# Editing a minibinder against a ribbon-helix-helix protein

The target is a ribbon-helix-helix domain-containing protein.

Target sequence: MCKIFISADPTSYESRTRSVRLHGVVTSIRLENLHWVVLDEIAGRDGMTVAQLIERLYDELVADRGAVGNFSSFLRVCALRYENLIAQGLIPRDATIPIRSLDADRVLGHLPRTPRAVAPPNEEREPNRALN

Starting binder sequence: SPAVFTKALTFTWKGQPYRAELEVESEDPDAEVEFELEADEDEAELKVHIKVKPDGGDPNARVKIRNAAGDLVYQHLVFGPSDVKFAIDLNEL

Co-folded model of the target and the binder:
């Protein structure tokens, strides 16, 4: 095991609670700071606040599934999926390019993908289904 | 099935009775939940403390406050409470 991982800033994996209003309901969400950093970047690329991004994601998830049971887990997966899509070259690293300007079909499955890292031997092939 | 835990508190604010209900749901069937509701009329607050073990089960929680007529006058959703404290401003009721 190498210094790359143990050198992580401890504040990055400390949790913070942020409050947002989702259709008038005060909603508190607890995530690790690194996930907040990535969600802030995602939101900022499209000219919105993280609260606006969260409201949009919540609404889309409710519309798709009828209810929200695991929203903090869903948000963590969104952050990781964003970084993975950047590593695969499917989302440009240039943060001045809005995510909303991208062709969703091209990003999600109609184009070849370049893996971010060599996958472990065949046992971690399950896709993240929360965003598909 | 998810584990569901509930707690209720009846309290008085400005001479009127209210009922607060806290529900915590965890996908971990072995989850243990400690939760506390305390009304503090001097600070105009309902204090909420939620602690869920084990940490990492991605629990959710909902606080609902109803007035004497049974009307829902306040709601607060919490996603991912493993150890969280917050206060609800009773002046917003």
């Amino acid at each position: 095991m190498c210094k790359i991982f143990i050198s992580a800033d401890p504040t990055s994996y400390e949790s913070r609670t942020r409050s947002v209003r989702l259709h008038g309901v005060v909603t508190s969400i607890r995530l690790e700071n690194l996930h907040w950093v990535v969600l802030d970047e995602i939101a900022g690329r499209d000219g919105m606040t993280v609260a606006q991004l969260i409201e949009r994601l919540y609404d889309e998830l409710v519309a798709d599934r009828g209810a929200v049971g695991n929203f903090s887990s869903f948000l963590r997966v969104c952050a990781l999926r964003y970084e993975n899509l950047i590593a695969q070259g499917l989302i440009p690293r240039d943060a001045t390019i809005p995510i909303r300007s991208l062709d969703a079909d091209r990003v999600l499955g109609h184009l070849p993908r370049t893996p971010r890292a060599v996958a472990p031997p065949n046992e971690e092939r399950e896709p993240n289904r929360a965003l598909n | 099935s998810p584990a569901v835990f509930t707690k209720a508190l009846t309290f008085t604010w400005k001479g009127q009775p209210y009922r607060a209900e806290l529900e915590v749901e965890s996908e971990d069937p072995d989850a243990e939940v400690e939760f506390e509701l305390e009304a503090d009329e001097d600070e105009a607050e309902l204090k909420v403390h939620i602690k869920v073990k084990p940490d990492g089960g991605d629990p959710n929680a909902r606080v609902k406050i109803r007035n004497a007529a049974g009307d829902l006058v306040y709601q607060h959703l919490v996603f991912g409470p493993s150890d969280v404290k917050f206060a609800i401003d009773l002046n917003e009721l």

Every structure and effect described here is a computed prediction, and none has been confirmed by experiment.

## Trial 1: L77R and G80N

With L77R and G80N, the binder ranks higher than the starting design. Its Leu77 lies in a strand, forms backbone hydrogen bonds with target Val26 and Ser28, and rests against Val25 and Thr27. Arg77 gives up the Val25 contact but reaches target Tyr58 with a hydrogen bond. In the following loop, Gly80 only grazes target Arg30 and Ser72, whereas Asn80 lies against both and bonds to the Arg30 backbone. These additions apparently outweigh a lost hydrogen bond between binder Glu27 and target Asn70. This variant becomes the template, the design to which further edits are made.

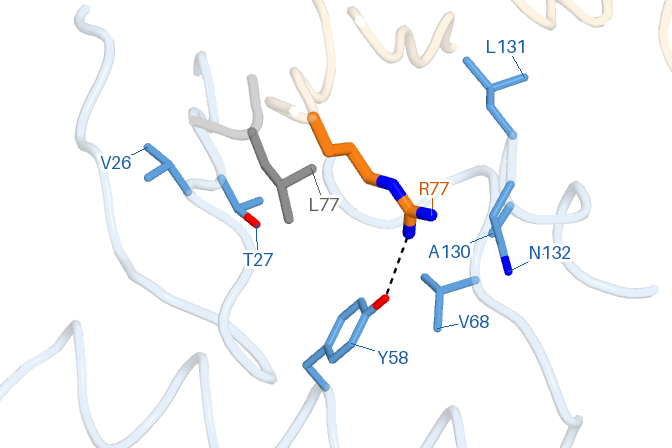
L77R is shown near target Val26, Thr27 and Tyr58, with the old side chain in gray, the new one in orange and target residues in blue. Only one of the repeated predictions is pictured each time, with dashes for its possible hydrogen bonds; the text goes by what most predictions agree on, which may be fewer bonds.

## Trial 2: H76R, F79I and N80D

The combination of H76R, F79I and N80D ranks far lower and is discarded. In the template, His76 hydrogen-bonds to target Ser28, Asn80 holds the target's Arg30 backbone, and the Phe79 ring nests among target Thr27, Ile29, Val68 and Phe71. The variant cannot be placed reliably on the target, so its contacts are unknown and the loss cannot be traced to one edit.

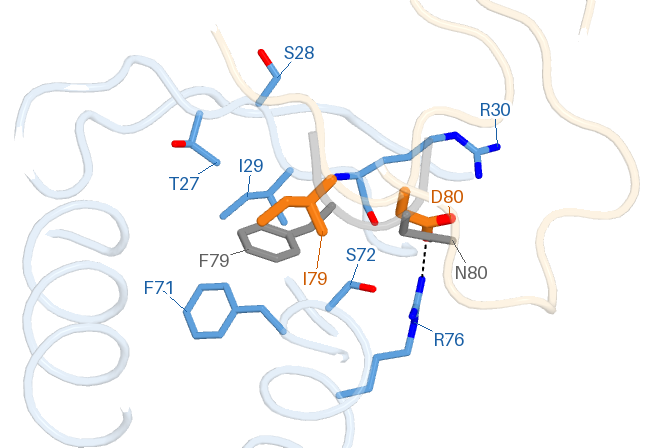
F79I and N80D appear with target Ile29, Arg30, Phe71 and Ser72.

## Trial 3: D58L, N60D and R77F

Together, D58L, N60D and R77F leave the ranking about where it was. Leu58 cannot keep the salt bridge from Asp58 to target Arg76, and Phe77 preserves the strand pairing but lacks the hydrogen bond to target Tyr58. Meanwhile, Asp60 gains a salt bridge to target Arg129, which Phe77 also touches. Gains and losses may cancel, and the template stays.

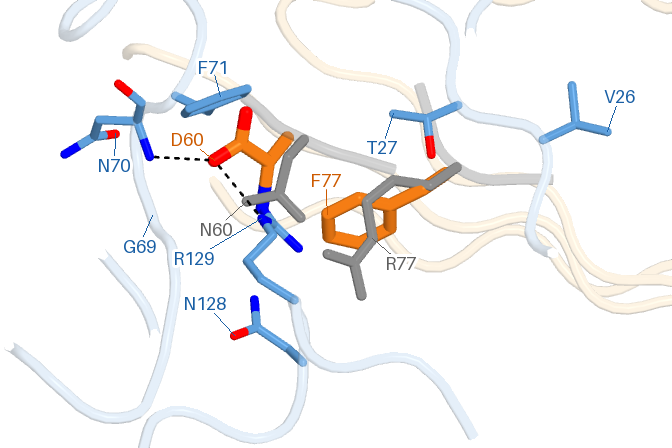
R77F and N60D are drawn with target Thr27, Asn70 and Arg129.

## Trial 4: K64S, H76L and F79Y

A variant carrying K64S, H76L and F79Y comes out roughly level with the template and is not adopted. Binder position 64 has no lasting target contact in either form. Leu76 still leans on target Val26 but cannot hydrogen-bond to Ser28. Although the binder shifts, Tyr79 keeps the backbone pairing and stays against target Thr27, Ile29 and Phe71, suggesting that this site accepts another aromatic ring.

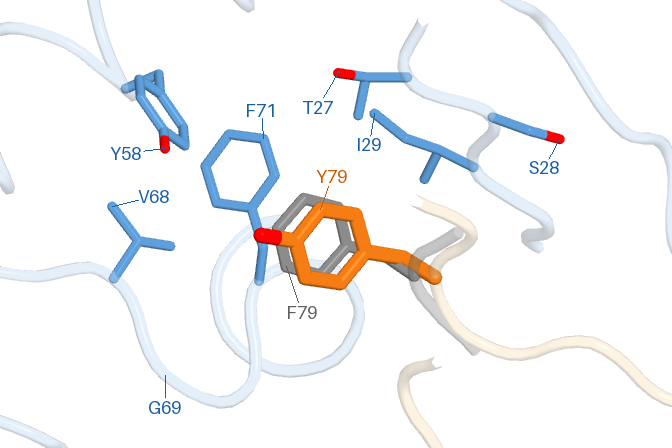
F79Y is shown among target Thr27, Ile29, Tyr58 and Phe71.

## Trial 5: P2D, E23R and E25L

The predicted effect of P2D, E23R and E25L is about neutral. None of the original residues steadily contacts the target, and their replacements only brush Asn128 or Arg129 near its C terminus. Such glancing contacts probably contribute little. The template is unchanged.

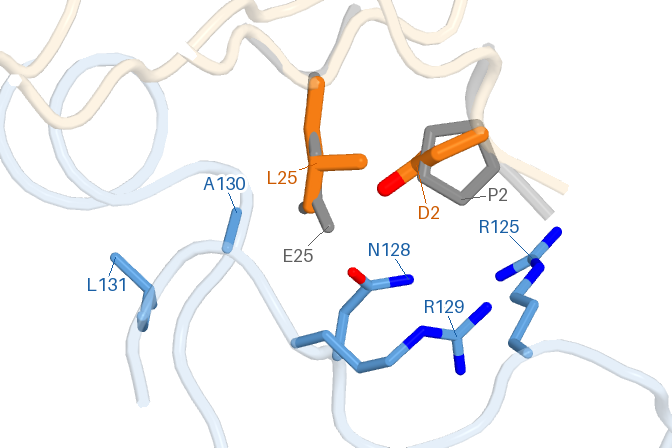
E25L and P2D appear with target Asn128 and Arg129.

## Trial 6: Q75N and F79S

With Q75N and F79S, the design is predicted to bind far more weakly, and neither edit is kept. In the template, Gln75 rests on target Val25 and Phe79 fills a largely nonpolar site. The variant has no dependable predicted arrangement. Exchanging a large ring for a small, polar serine is a plausible cause, though the shorter Asn75 may contribute.

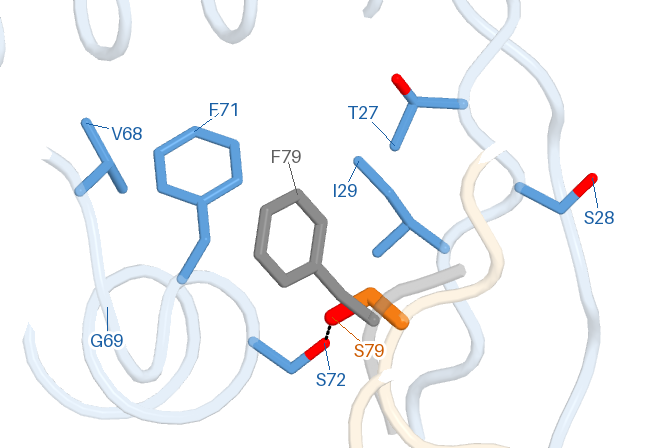
F79S is drawn with target Thr27, Ile29, Val68 and Phe71.

## Trial 7: H76V and N80D

The pair H76V and N80D comes out far behind in the prediction, so the template stands. No reliable complex emerges to explain why. Chemically, valine cannot reproduce the hydrogen bond from His76 to target Ser28, and aspartate lacks the amide with which Asn80 can donate one to the target's Arg30 backbone. Trial 4 tolerates losing the first bond, which casts some suspicion on Asp80 without clearing Val76.

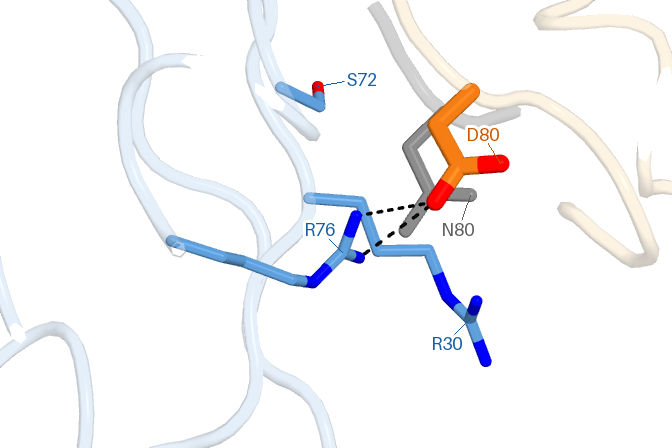
N80D is shown beside target Arg30, Ser72 and Arg76.

## Trial 8: N60D

On its own, N60D ranks higher and enters the template. Asn60 hydrogen-bonds to the backbone of target Gly69, while Asp60 only skims Val68. Elsewhere, binder Glu27 regains its bond to target Asn70, and Phe79 loses contact with target Val68. These changes do not clearly explain the gain. The same edit is part of the neutral Trial 3, suggesting that D58L and R77F together offset its benefit there.

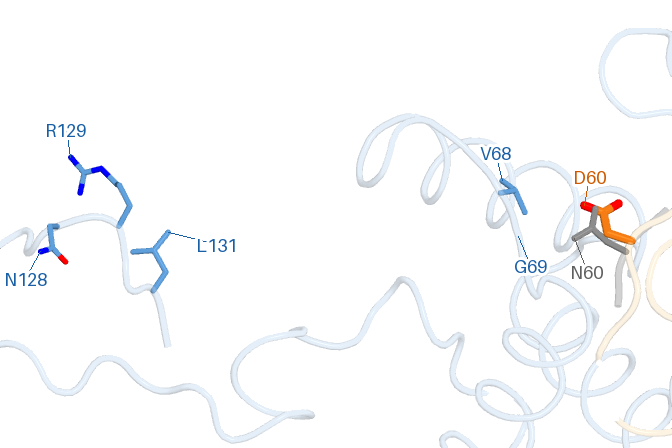
N60D appears with target Val68, Gly69 and Arg129.

## Trial 9: D58N and F79A

The variant with D58N and F79A is expected to be a much weaker binder and is set aside. Its position on the target is uncertain. Asn58 lacks the charge that pairs Asp58 with target Arg76, and Ala79 leaves only a methyl group where a ring met target Thr27, Ile29 and Phe71. Either loss could matter.

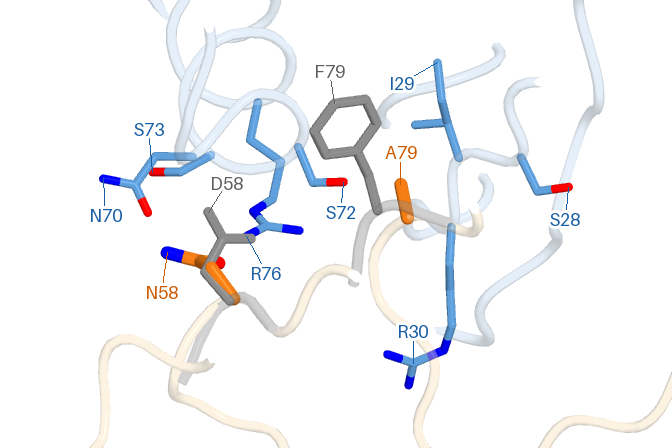
F79A and D58N are overlaid on the template's pose, with target Ile29, Asn70, Ser73 and Arg76.

## Trial 10: Q75E, P81A and K85D

Combining Q75E, P81A and K85D has a positive predicted effect, and all three join the template. Glu75 rests on target Val25 as glutamine did, Ala81 drops the proline's faint contact with target Arg30, and position 85 has no steady partner. Binder Phe79 now meets target Tyr58, and the backbone of binder Asp83 bonds to Arg30, while binder Glu27 and Asn80 lose some contacts. A subtle resettling, or added negative charge near an arginine-bearing surface, may be responsible, but no edit is isolated.

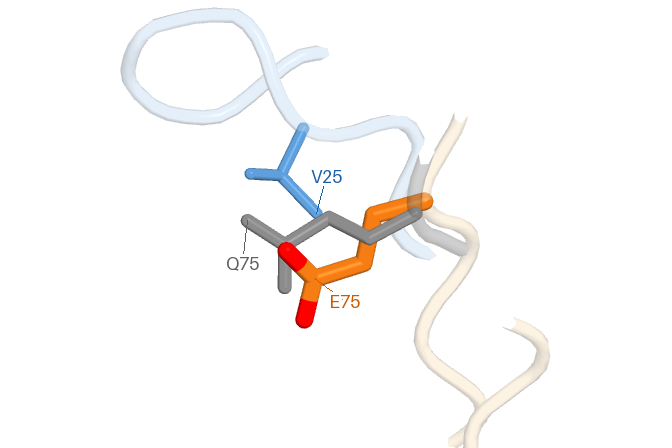
Q75E is drawn next to target Val25.

## Trial 11: S82L

The single edit S82L ranks lower and is rejected. Ser82, in a binder loop, hydrogen-bonds to target Arg30, whereas leucine has no polar side-chain group and hardly reaches it. The lost bond is the likely cost, and a new one from binder Asp58 to the backbone of target Ser73 evidently does not repay it.

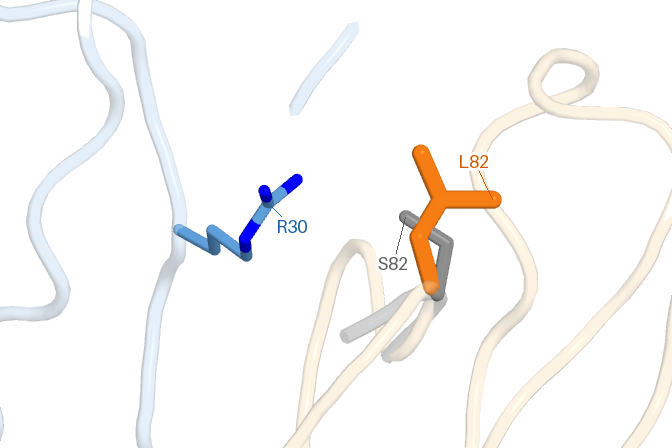
S82L is shown beside target Arg30.

## Trial 12: D30N, P54V and G56F

With D30N, P54V and G56F, the design is predicted to bind more tightly and becomes the template. All three positions lie in binder loops that make no persistent contact with the target before or after. The contacts therefore offer no explanation, although an indirect effect on the binder's conformation is possible.

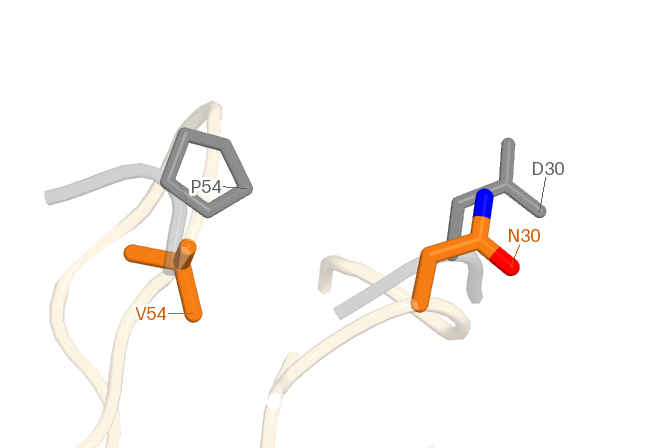
D30N and P54V are shown with no target residue close enough to draw.

## Trial 13: Y74M and F86Q

The edits Y74M and F86Q put the design behind in the prediction and are dropped. Met74 loses the tyrosine's light touch on target Val26. Gln86 gains a hydrogen bond to target Ser28, but binder His76 loses its own, so one bond merely replaces another. Removing two aromatic side chains may also unsettle the binder's strands, outweighing a new salt bridge from binder Glu92 to target Arg21.

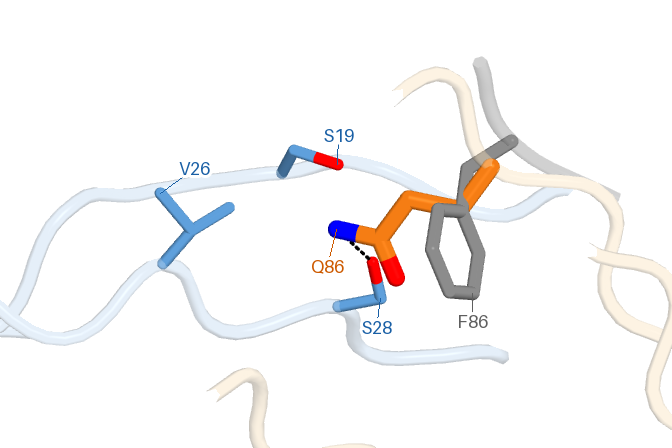
F86Q appears with target Ser19, Val26 and Ser28.

## Trial 14: F79I and D83K

A design with F79I and D83K ranks far lower, leaving the template in place. Ile79 keeps the strand pairing and its neighbors Thr27, Ile29 and Phe71 on the target, but touches Ser72 instead of Tyr58. Lys83 loses the backbone hydrogen bond to target Arg30 and brings a like charge near it. Poorer filling of the aromatic site and charge repulsion are both plausible causes.

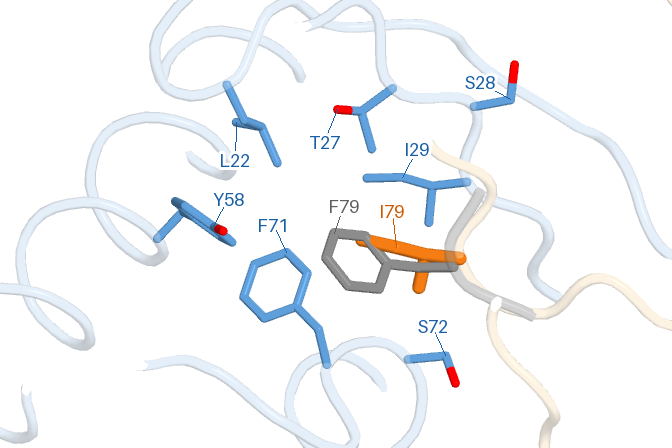
F79I is drawn among target Thr27, Ile29, Tyr58, Phe71 and Ser72.

## Trial 15: E27Q, Y74R and N80D

For E27Q, Y74R and N80D, the predicted effect is negative, and none is retained. Gln27 hydrogen-bonds to target Asn70, and Arg74 finds no steady partner. Asp80 forms salt bridges with target Arg30 and Arg76 but gives up the bond to the Arg30 backbone. Binder Asp58 also loses its links to target Ser72 and Arg76, engaging Asn70 and Ser73 instead. The two aspartates may compete for Arg76, so the new salt bridges could come at the expense of existing bonds.

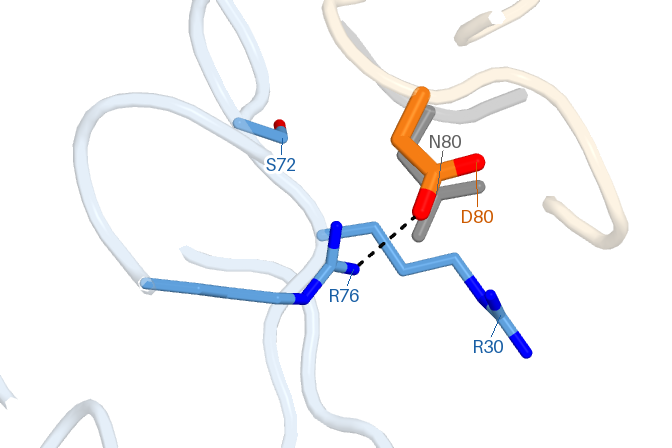
N80D is shown with target Arg30, Ser72 and Arg76.

## Trial 16: V4T

V4T makes essentially no difference to the ranking, and the template keeps valine. The position lies in the binder's first strand, where neither side chain engages the target. Threonine has a similar branched shape and probably suits the strand about as well.

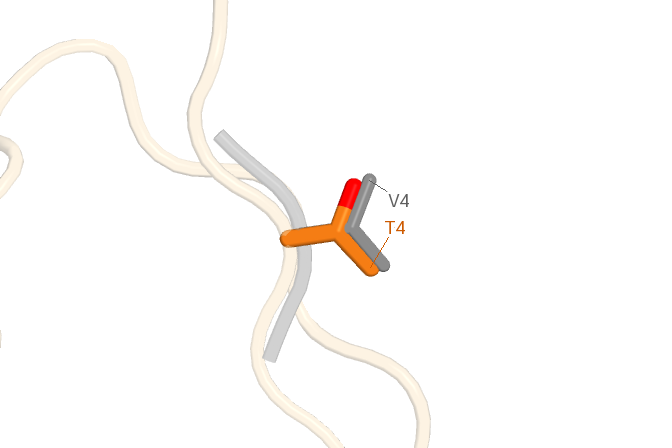
V4T appears with no target residue near enough to include.

## Trial 17: D60H, V78L and F79E

With D60H, V78L and F79E, the design is expected to be a far weaker binder and is not kept. His60 gains a hydrogen bond to target Asn70, while Leu78 makes less contact with target Ser28 than valine did. Glu79 retains the backbone pairing but loses target Thr27 and Tyr58, and it places a charge against nonpolar Ile29 and Phe71. That mismatch is a likely contributor, since every variant lacking an aromatic ring here ranks far lower.

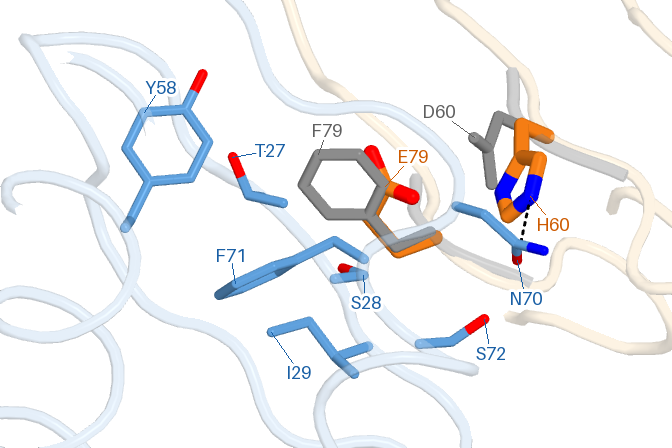
F79E and D60H are drawn with target Ile29, Tyr58, Asn70 and Phe71.

## The final design

The best design is the template from Trial 12, which ranks far higher than the start and has a confidently predicted interface. It carries D30N, P54V, G56F, N60D, Q75E, L77R, G80N, P81A and K85D.

Final binder sequence: SPAVFTKALTFTWKGQPYRAELEVESEDPNAEVEFELEADEDEAELKVHIKVKVDFGDPDARVKIRNAAGDLVYEHRVFNASDVDFAIDLNEL

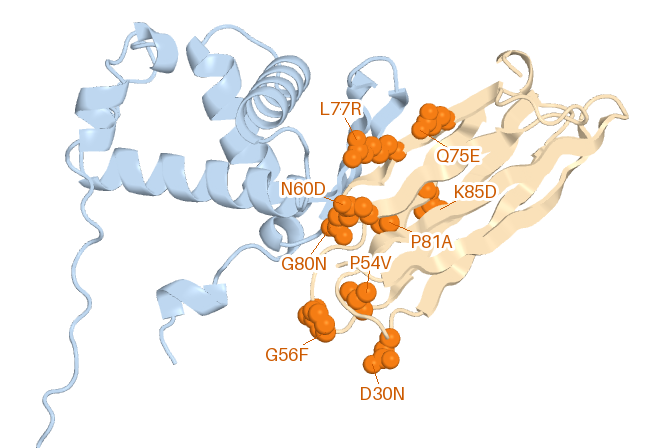
The final complex shows the target in pale blue and the binder in pale orange, with side chains that differ from the start as orange spheres.

## What this target wants from a binder

The predictions favor a binder strand, residues 75 to 79, whose backbone pairs with target Val26, Ser28 and Arg30. The clearest preference is for an aromatic ring at binder position 79, set against target Thr27, Ile29, Tyr58 and Phe71. Phenylalanine serves and tyrosine appears tolerated, although this position is never edited alone.

Around the ring, the favored contacts are mostly polar. Binder Arg77 reaches target Tyr58, binder Asp58 engages target Ser72 and Arg76, and binder Asn80, Ser82 and the Asp83 backbone all hydrogen-bond to target Arg30. Binder His76 and Val78 cover target Ser28, though leucine seems acceptable at 76. Single edits support aspartate over asparagine at binder position 60 and serine over leucine at 82.

The predictions disfavor designs with a small, aliphatic or charged residue at 79, aspartate at 80, lysine at 83, or the joint loss of the rings at 74 and 86, all on evidence from combined edits. They also suggest caution over any new salt bridge that comes at the cost of established hydrogen bonds.